The surface this nanobody covers is a mostly helical patch of SdhE, an FAD assembly factor from Pseudomonadota. It mixes charged side chains with exposed nonpolar ones, so a binder has two kinds of chemistry to match.

Target sequence: MSESRPAVDDAEGAGGNFPDDAGNLQSARIAWRCRRGLLELDLWLGGFWAAQRATLRSRETAAFVRLLALSDMEILDRLHGRSAPDDADVDALIQRLKNFREAK

Starting nanobody sequence: EVQLLESGGGEVQPGGSLRLSCAASGFTVSNNMMSWYRQAPGKQREWVSTISPDGSTYYAESVKGRFTISRDNAKNTLYLQMSSLRAEDTAVYYCAKDDGNSDSLPVEAIAYWGQGTLVTVKP

Here is the predicted structure of the unmutated complex.
Amino acid sequence: MSESRPAVDDAEGAGGNFPDDAGNLQSARIAWRCRRGLLELDLWLGGFWAAQRATLRSRETAAFVRLLALSDMEILDRLHGRSAPDDADVDALIQRLKNFREAK
Amino acid sequence: EVQLLESGGGEVQPGGSLRLSCAASGFTVSNNMMSWYRQAPGKQREWVSTISPDGSTYYAESVKGRFTISRDNAKNTLYLQMSSLRAEDTAVYYCAKDDGNSDSLPVEAIAYWGQGTLVTVKP
């Protein structure tokens, strides 16, 4: 890991001491991709992103983006525990998404 | 059919201003992430500015404070107002319908491009 640290331990693309529009654009694009047109996914993915994006490290954000590249049914299957593990980072993020939904 | 047509490029002195236009058809500009990119001779195409469907605007650090992205929904047209132009702003400017792929922000992720309009800022 690089010796330099972002202020307040913010991950790449999160709000912090670097008000960089390129990072803010990344967040806006991710928020836009959370809109699937399927209410369950829109609330789950969009709600999670809105609530927790500032706490994701860059590796976790990359995993979220890979999850969003899947089809809606494939995402739902993973969130409901109907698929085999495939990608350790995505699987960890799925667990985080599940915990988010259960806390509500 | 999605089409993007840039115009408004030209030659300008340092410190000058230009307004670029991008007439869109086949989709609604206000429903999409819309971007400007530019490519200087011998360089890779680089991101300049984006406007999102909710109206939020984003700028590369090299142009922030000098360029303004906007749109006219009635004309289905995207704009880039450029001021305080510098020699390093010399490039072909491209309008893009941004498909929202944030990890592949480079040009490979952009599905639709215009033909480009040349901006030359004299040294």

All structures and binding effects here are computed predictions, not measurements. Numbering runs sequentially along each chain rather than by an antibody scheme, and CDR1 to CDR3 are the nanobody's binding loops. Each candidate edits the current lead, the best design so far, and is compared with it.

Is the interaction with the target likely to be reinforced by Asp98Ser?

Result: No, it is predicted to be undermined. In the starting design, Asp98 of CDR3 forms a salt bridge with target Arg29. Serine has no charge to offer, and the candidate cannot be placed reliably on the target, which suggests that the bridge helps anchor the nanobody.

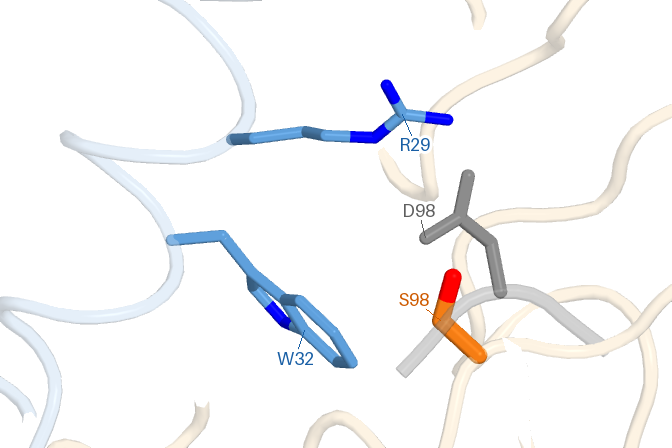
Asp98Ser is overlaid on the earlier pose, with the old side chain gray, the new one orange, and target Arg29 and Trp32 blue. These views use one predicted model apiece and draw its polar contacts as dashes; the text goes by what most predictions agree on, which may be fewer bonds.

What would you predict for complex formation with Asp98Tyr?

Result: Complex formation is predicted to be disfavoured. An aromatic ring can stack against arginine, yet no dependable binding arrangement emerges. With both a small and a large neutral replacement falling short, the negative charge is probably what matters, and Asp98 stays.

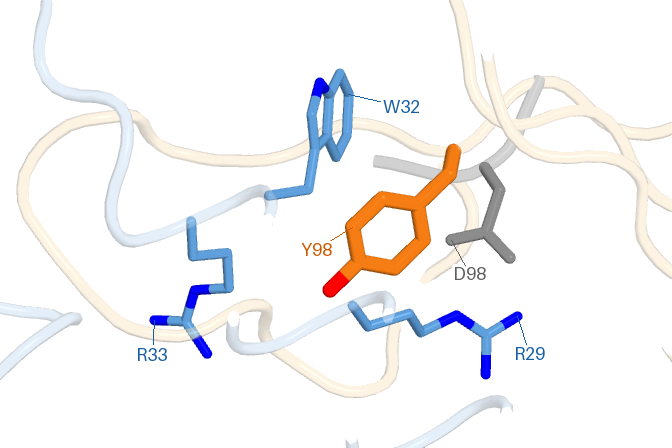
Asp98Tyr is overlaid on the earlier pose near target Arg29, Trp32 and Arg33.

Met33Asn would impair recognition of the target. True?

Result: True, recognition is predicted to be impaired. Met33 of CDR1 rests against target Arg29 and Trp32, where a flexible, nonpolar chain suits the arginine's carbon stem and the tryptophan's ring. Shorter, polar asparagine probably fills that space poorly, and the nanobody's placement becomes uncertain.

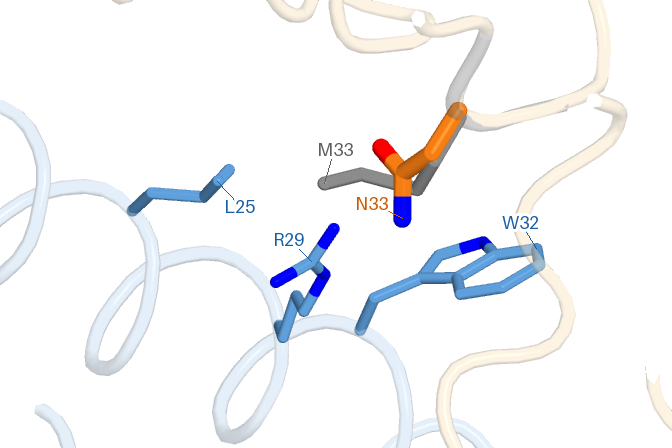
Met33Asn is overlaid on the earlier pose near target Leu25, Arg29 and Trp32.

Does the Met33Glu + Leu105Ile candidate bind the target more tightly than the current lead?

Result: No, predicted binding is weaker, with no trustworthy arrangement of the complex. Glutamate could in principle pair with target Arg29, but it sacrifices methionine's nonpolar surface. Leu105 of CDR3 has no consistent contact in the lead, so the first edit is the likelier cause, though neither is tested alone.

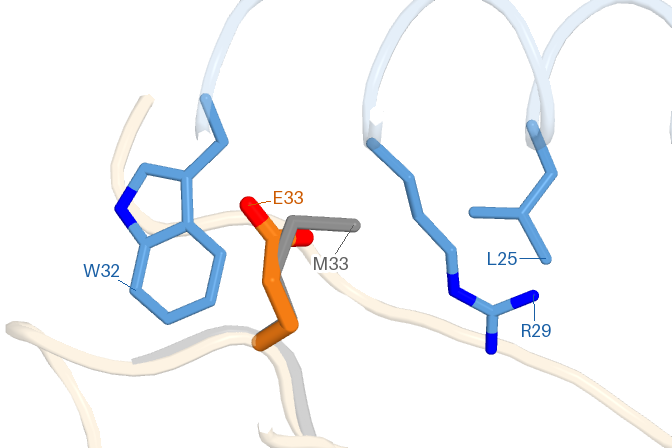
Met33Glu is overlaid on the earlier pose near target Leu25, Arg29 and Trp32.

Is Tyr58Met + Gly100Ala likely to reinforce the interaction?

Result: No, the pair is predicted to undermine it, and the binding position is left unresolved. Tyr58 of CDR2 lies across target Asp21, Asn24, Leu25 and Ala28, while Gly100 of CDR3 only grazes target Trp32 and Arg33. Losing the broad ring could be costly, but its effect cannot be separated from the alanine's.

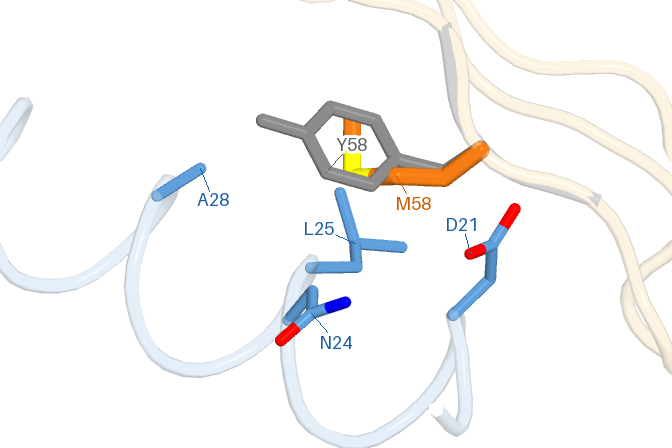
Tyr58Met is overlaid on the earlier pose near target Asp21, Asn24, Leu25 and Ala28.

How would Ser35Lys + Leu105Thr affect complex formation?

Result: It is predicted to be disfavoured, again without a reliable placement. Ser35 of CDR1 lightly touches target Arg29, so lysine may bring crowding and a like charge. Threonine also makes binder position 105 smaller and more polar, and either edit could be responsible. The starting design remains the current lead.

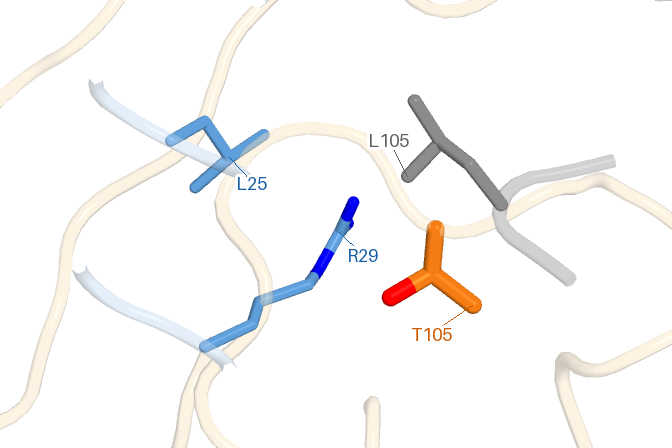
Leu105Thr is overlaid on the earlier pose near target Leu25 and Arg29.

Gly100Pro would impair recognition of the target. True?

Result: Not true; recognition is predicted to improve. Where glycine only brushes target Trp32 and Arg33, proline packs against the tryptophan. The nanobody shifts: its Asp99 and Val107 gain backbone hydrogen bonds to target Arg33 and Gln26 respectively, and its Leu105 reaches target Ala62. Proline plausibly stiffens CDR3 while offering a nonpolar face to the aromatic ring. This candidate becomes the current lead.

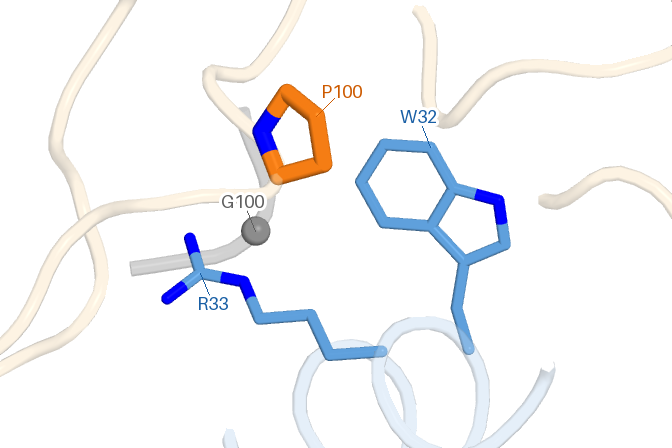
Gly100Pro appears beside target Trp32 and Arg33, with the old binder overlaid on the new pose.

Does the Val107Tyr candidate bind more tightly than the current lead?

Result: No, binding is predicted to be weaker. Val107 of CDR3 nestles among target Gln26, Arg29, Arg33 and Val65, with a backbone hydrogen bond to the glutamine. Tyrosine keeps no lasting contact, perhaps because it is too bulky. Binder Tyr58 also loses target Ala28, and binder Glu61 loses target Asp20.

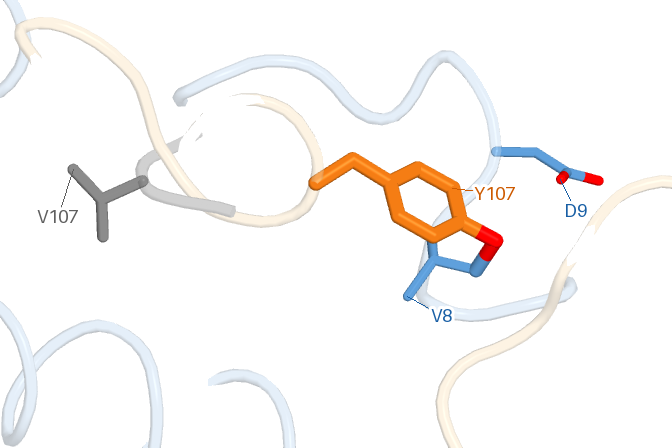
Val107Tyr appears with target Val8 and Asp9, with the old binder overlaid on the new pose.

Is the interaction likely to be reinforced by Ser102Asn?

Result: No, it is expected to be undermined. This CDR3 position keeps its backbone hydrogen bond to target Arg33, but the nanobody moves. Its Leu105 trades target Ala62 for Gln26, while its Val107 loses both packing and hydrogen bonding to that glutamine. The larger side chain seems to disturb the rest of the loop.

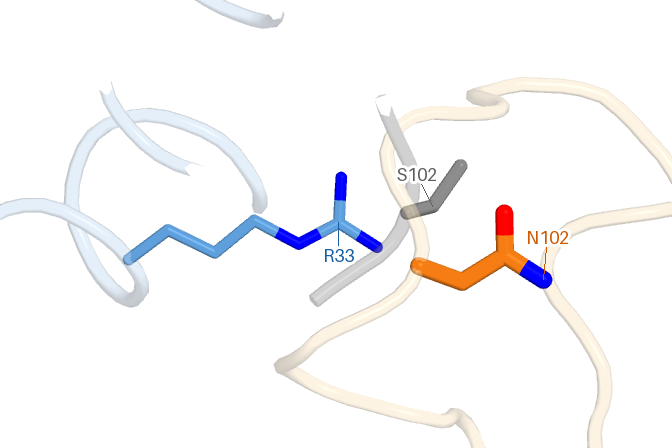
Ser102Asn is shown with target Arg33.

What do you predict Asn32His does to complex formation?

Result: Complex formation is predicted to be disfavoured. Asn32 of CDR1 sits against target Trp32, which histidine only skims. Binder Tyr58 and Glu61 lose their packing with target Ala28 and Asp20, and binder Asp99 loses its hydrogen bond to target Arg33. The compact amide apparently fits better than a ring.

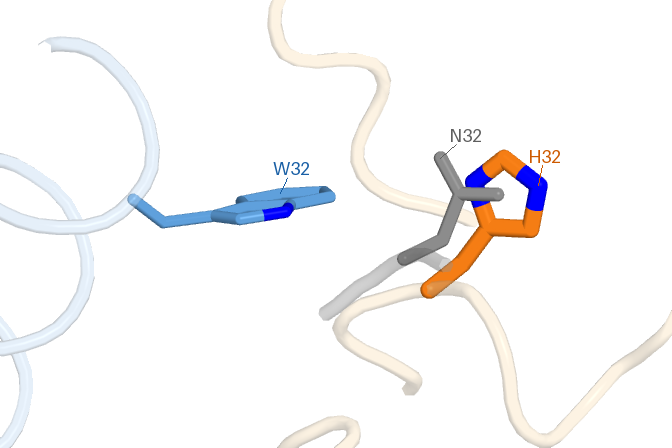
Binder edit Asn32His is shown with target Trp32.

Pro106Gly would impair recognition of the target. True?

Result: Not true; predicted recognition improves. This CDR3 position hardly meets the target, grazing its Gln26 before the edit and its Arg29 after. The neighbours change more: binder Ser104 gains a backbone hydrogen bond to target Arg33, and binder Leu105 leaves target Ala62 for Gln26 and Ile30. Glycine's flexibility may let the loop settle well enough to offset two lost backbone bonds, from binder Asp99 and Val107 to target Arg33 and Gln26. The edit joins Gly100Pro in the current lead.

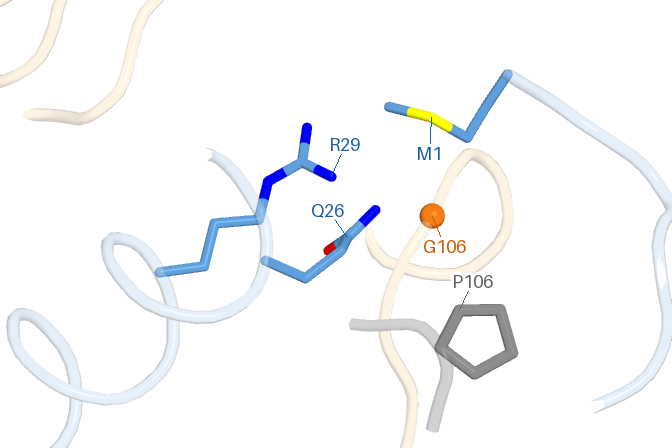
Pro106Gly appears with target Met1, Gln26 and Arg29, with the old binder overlaid on the new pose.

Does the Ser102Asp candidate hold the target more tightly than the current lead?

Result: No, predicted binding is far weaker. Serine's backbone hydrogen bond to target Arg33 disappears, and aspartate finds no stable partner. Binder Asp103 loses target Arg66, and binder Leu105 loses target Ile30. An acid near arginine looks attractive, but another negative charge may distort this already acidic loop.

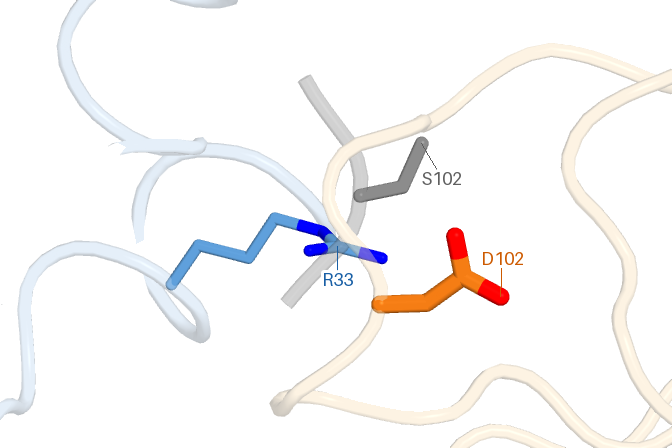
Ser102Asp appears with target Arg33, with the old binder overlaid on the new pose.

Is Ser104Thr + Val107Leu likely to reinforce the interaction?

Result: Yes, it is predicted to be reinforced. Threonine keeps serine's backbone hydrogen bond to target Arg33, and at binder position 107 neither valine nor leucine now has a persistent contact. Target Arg33 gains a salt bridge from binder Asp98 and regains the backbone bond from binder Asp99. The benefit may come through the shape of CDR3, though neither edit can be credited alone. Both pass into the current lead.

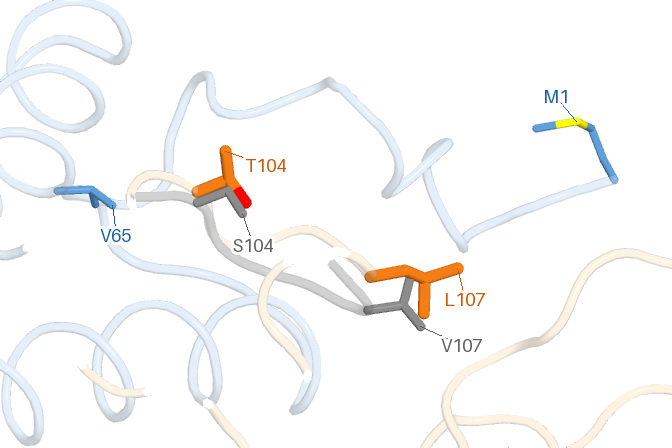
Ser104Thr + Val107Leu is shown with target Met1 and Val65.

What outcome for complex formation would you expect from Ser102Trp?

Result: It is predicted to be strongly disfavoured. Tryptophan loses the backbone bond to target Arg33 and only brushes that residue and target Ala69. Binder Tyr37 gains a hydrogen bond to target Arg29, but binder Asp103 loses target Arg66. Asparagine, aspartate and tryptophan are all larger than serine, suggesting that this part of the loop needs a small side chain.

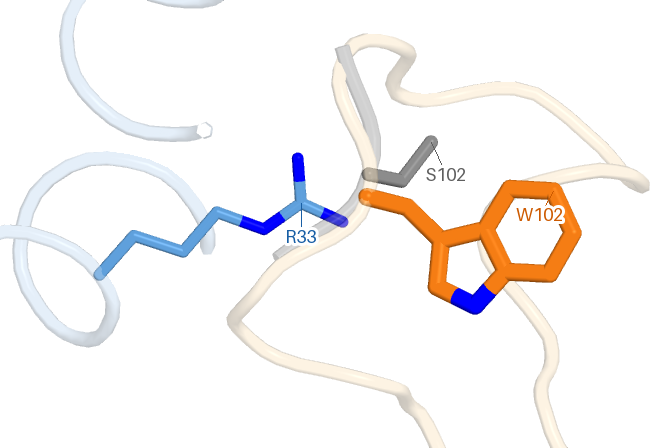
Ser102Trp is shown with target Arg33.

Leu105Glu would impair recognition of the target. True?

Result: True, and the predicted impairment is large. Leu105 now lies among target Gln26, Arg29, Ile30 and Val65, with a backbone hydrogen bond to the arginine. Glutamate only touches and hydrogen bonds to the glutamine, probably because a charge suits the nonpolar part of this patch poorly. Binder Asp98 and Thr104 lose their bonds to target Arg33, and binder Asp103 loses target Arg66. A new backbone bond between binder Asn31 and target Trp32 does not compensate.

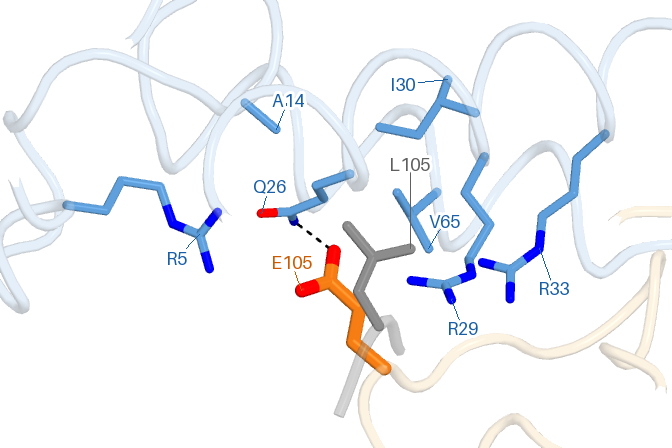
Leu105Glu is shown with target residues including Gln26, Arg29, Ile30, Arg33 and Val65.

Does the Gly106Val candidate bind more tightly than the current lead?

Result: No, modelled binding is much weaker. Glycine's faint contact with target Arg29 goes, as does the salt bridge between binder Asp98 and target Arg33. Valine, like proline, restricts the backbone, so the loop may need a shape that glycine adopts more easily.

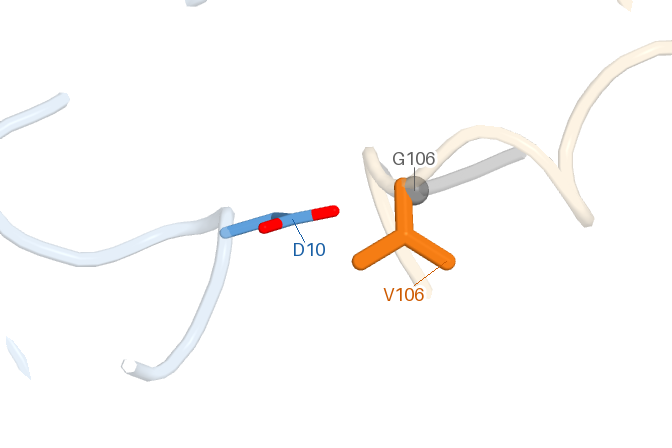
Gly106Val is shown with target Asp10.

Is the interaction likely to be reinforced by Pro100Met?

Result: No, it is predicted to be undermined. Methionine keeps proline's packing against target Trp32 and adds target Arg33, so the contacts do not explain the loss. Proline's advantage over both glycine and methionine may lie in its rigidity.

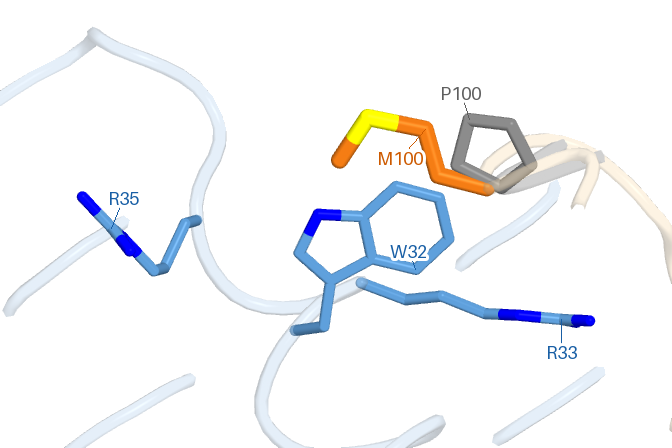
Pro100Met is shown with target Trp32, Arg33 and Arg35.

What would Thr50Tyr + Asp103Trp do to complex formation?

Result: It is predicted to be heavily disfavoured, and no credible placement remains. In the lead, Thr50 of CDR2 rests on target Leu25, and Asp103 of CDR3 on target Arg66. Large rings could crowd either site, and tryptophan also removes a negative charge beside the arginine. The share of each edit is unknown.

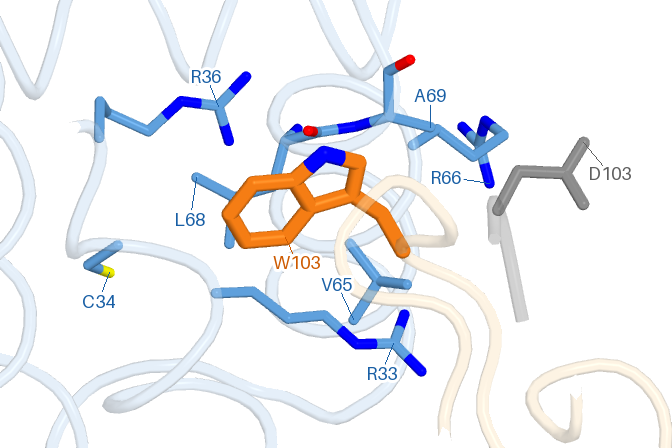
Asp103Trp is overlaid on the earlier pose near target residues including Arg33, Val65, Arg66 and Ala69.

The best design overall carries Gly100Pro + Ser104Thr + Pro106Gly + Val107Leu, all in CDR3. It is predicted to bind far better than the start, and its interface is modelled with confidence.

Final nanobody sequence: EVQLLESGGGEVQPGGSLRLSCAASGFTVSNNMMSWYRQAPGKQREWVSTISPDGSTYYAESVKGRFTISRDNAKNTLYLQMSSLRAEDTAVYYCAKDDPNSDTLGLEAIAYWGQGTLVTVKP

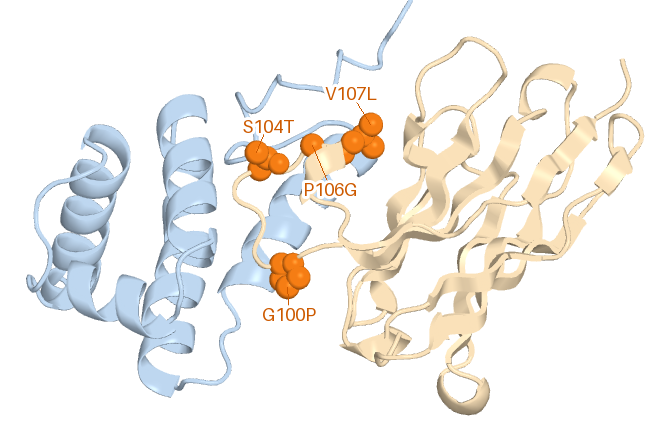
The whole final complex is shown with the target pale blue, the binder pale orange, and side chains that differ from the start as orange spheres.

Against this target, the predictions favour a binder that surrounds target Arg29, Trp32 and Arg33. An acid at binder position 98 bridges both arginines, while binder residues 99, 102 and 104 make backbone hydrogen bonds to Arg33. The tryptophan is best served by the binder's compact Asn32, nonpolar Met33 and rigid Pro100, with its Pro53 alongside. Binder position 105 suits a hydrophobic side chain that reaches target Ile30 and Val65, apparently helped by a small serine at 102, a flexible glycine at 106, and the pair Thr104 and Leu107.

The rest of the modelled interface rests on binder Trp47, Thr50 and Tyr58 around target Leu25, and on binder Tyr59 and Lys64 bonding to target Asp21, although none is tested alone. The predictions argue against neutralising binder position 98, making 33 polar, charging 105, enlarging 102, restricting 106 or placing tyrosine at 107. They favour side chains that preserve the fit of the whole loop over ones that merely promise an extra contact.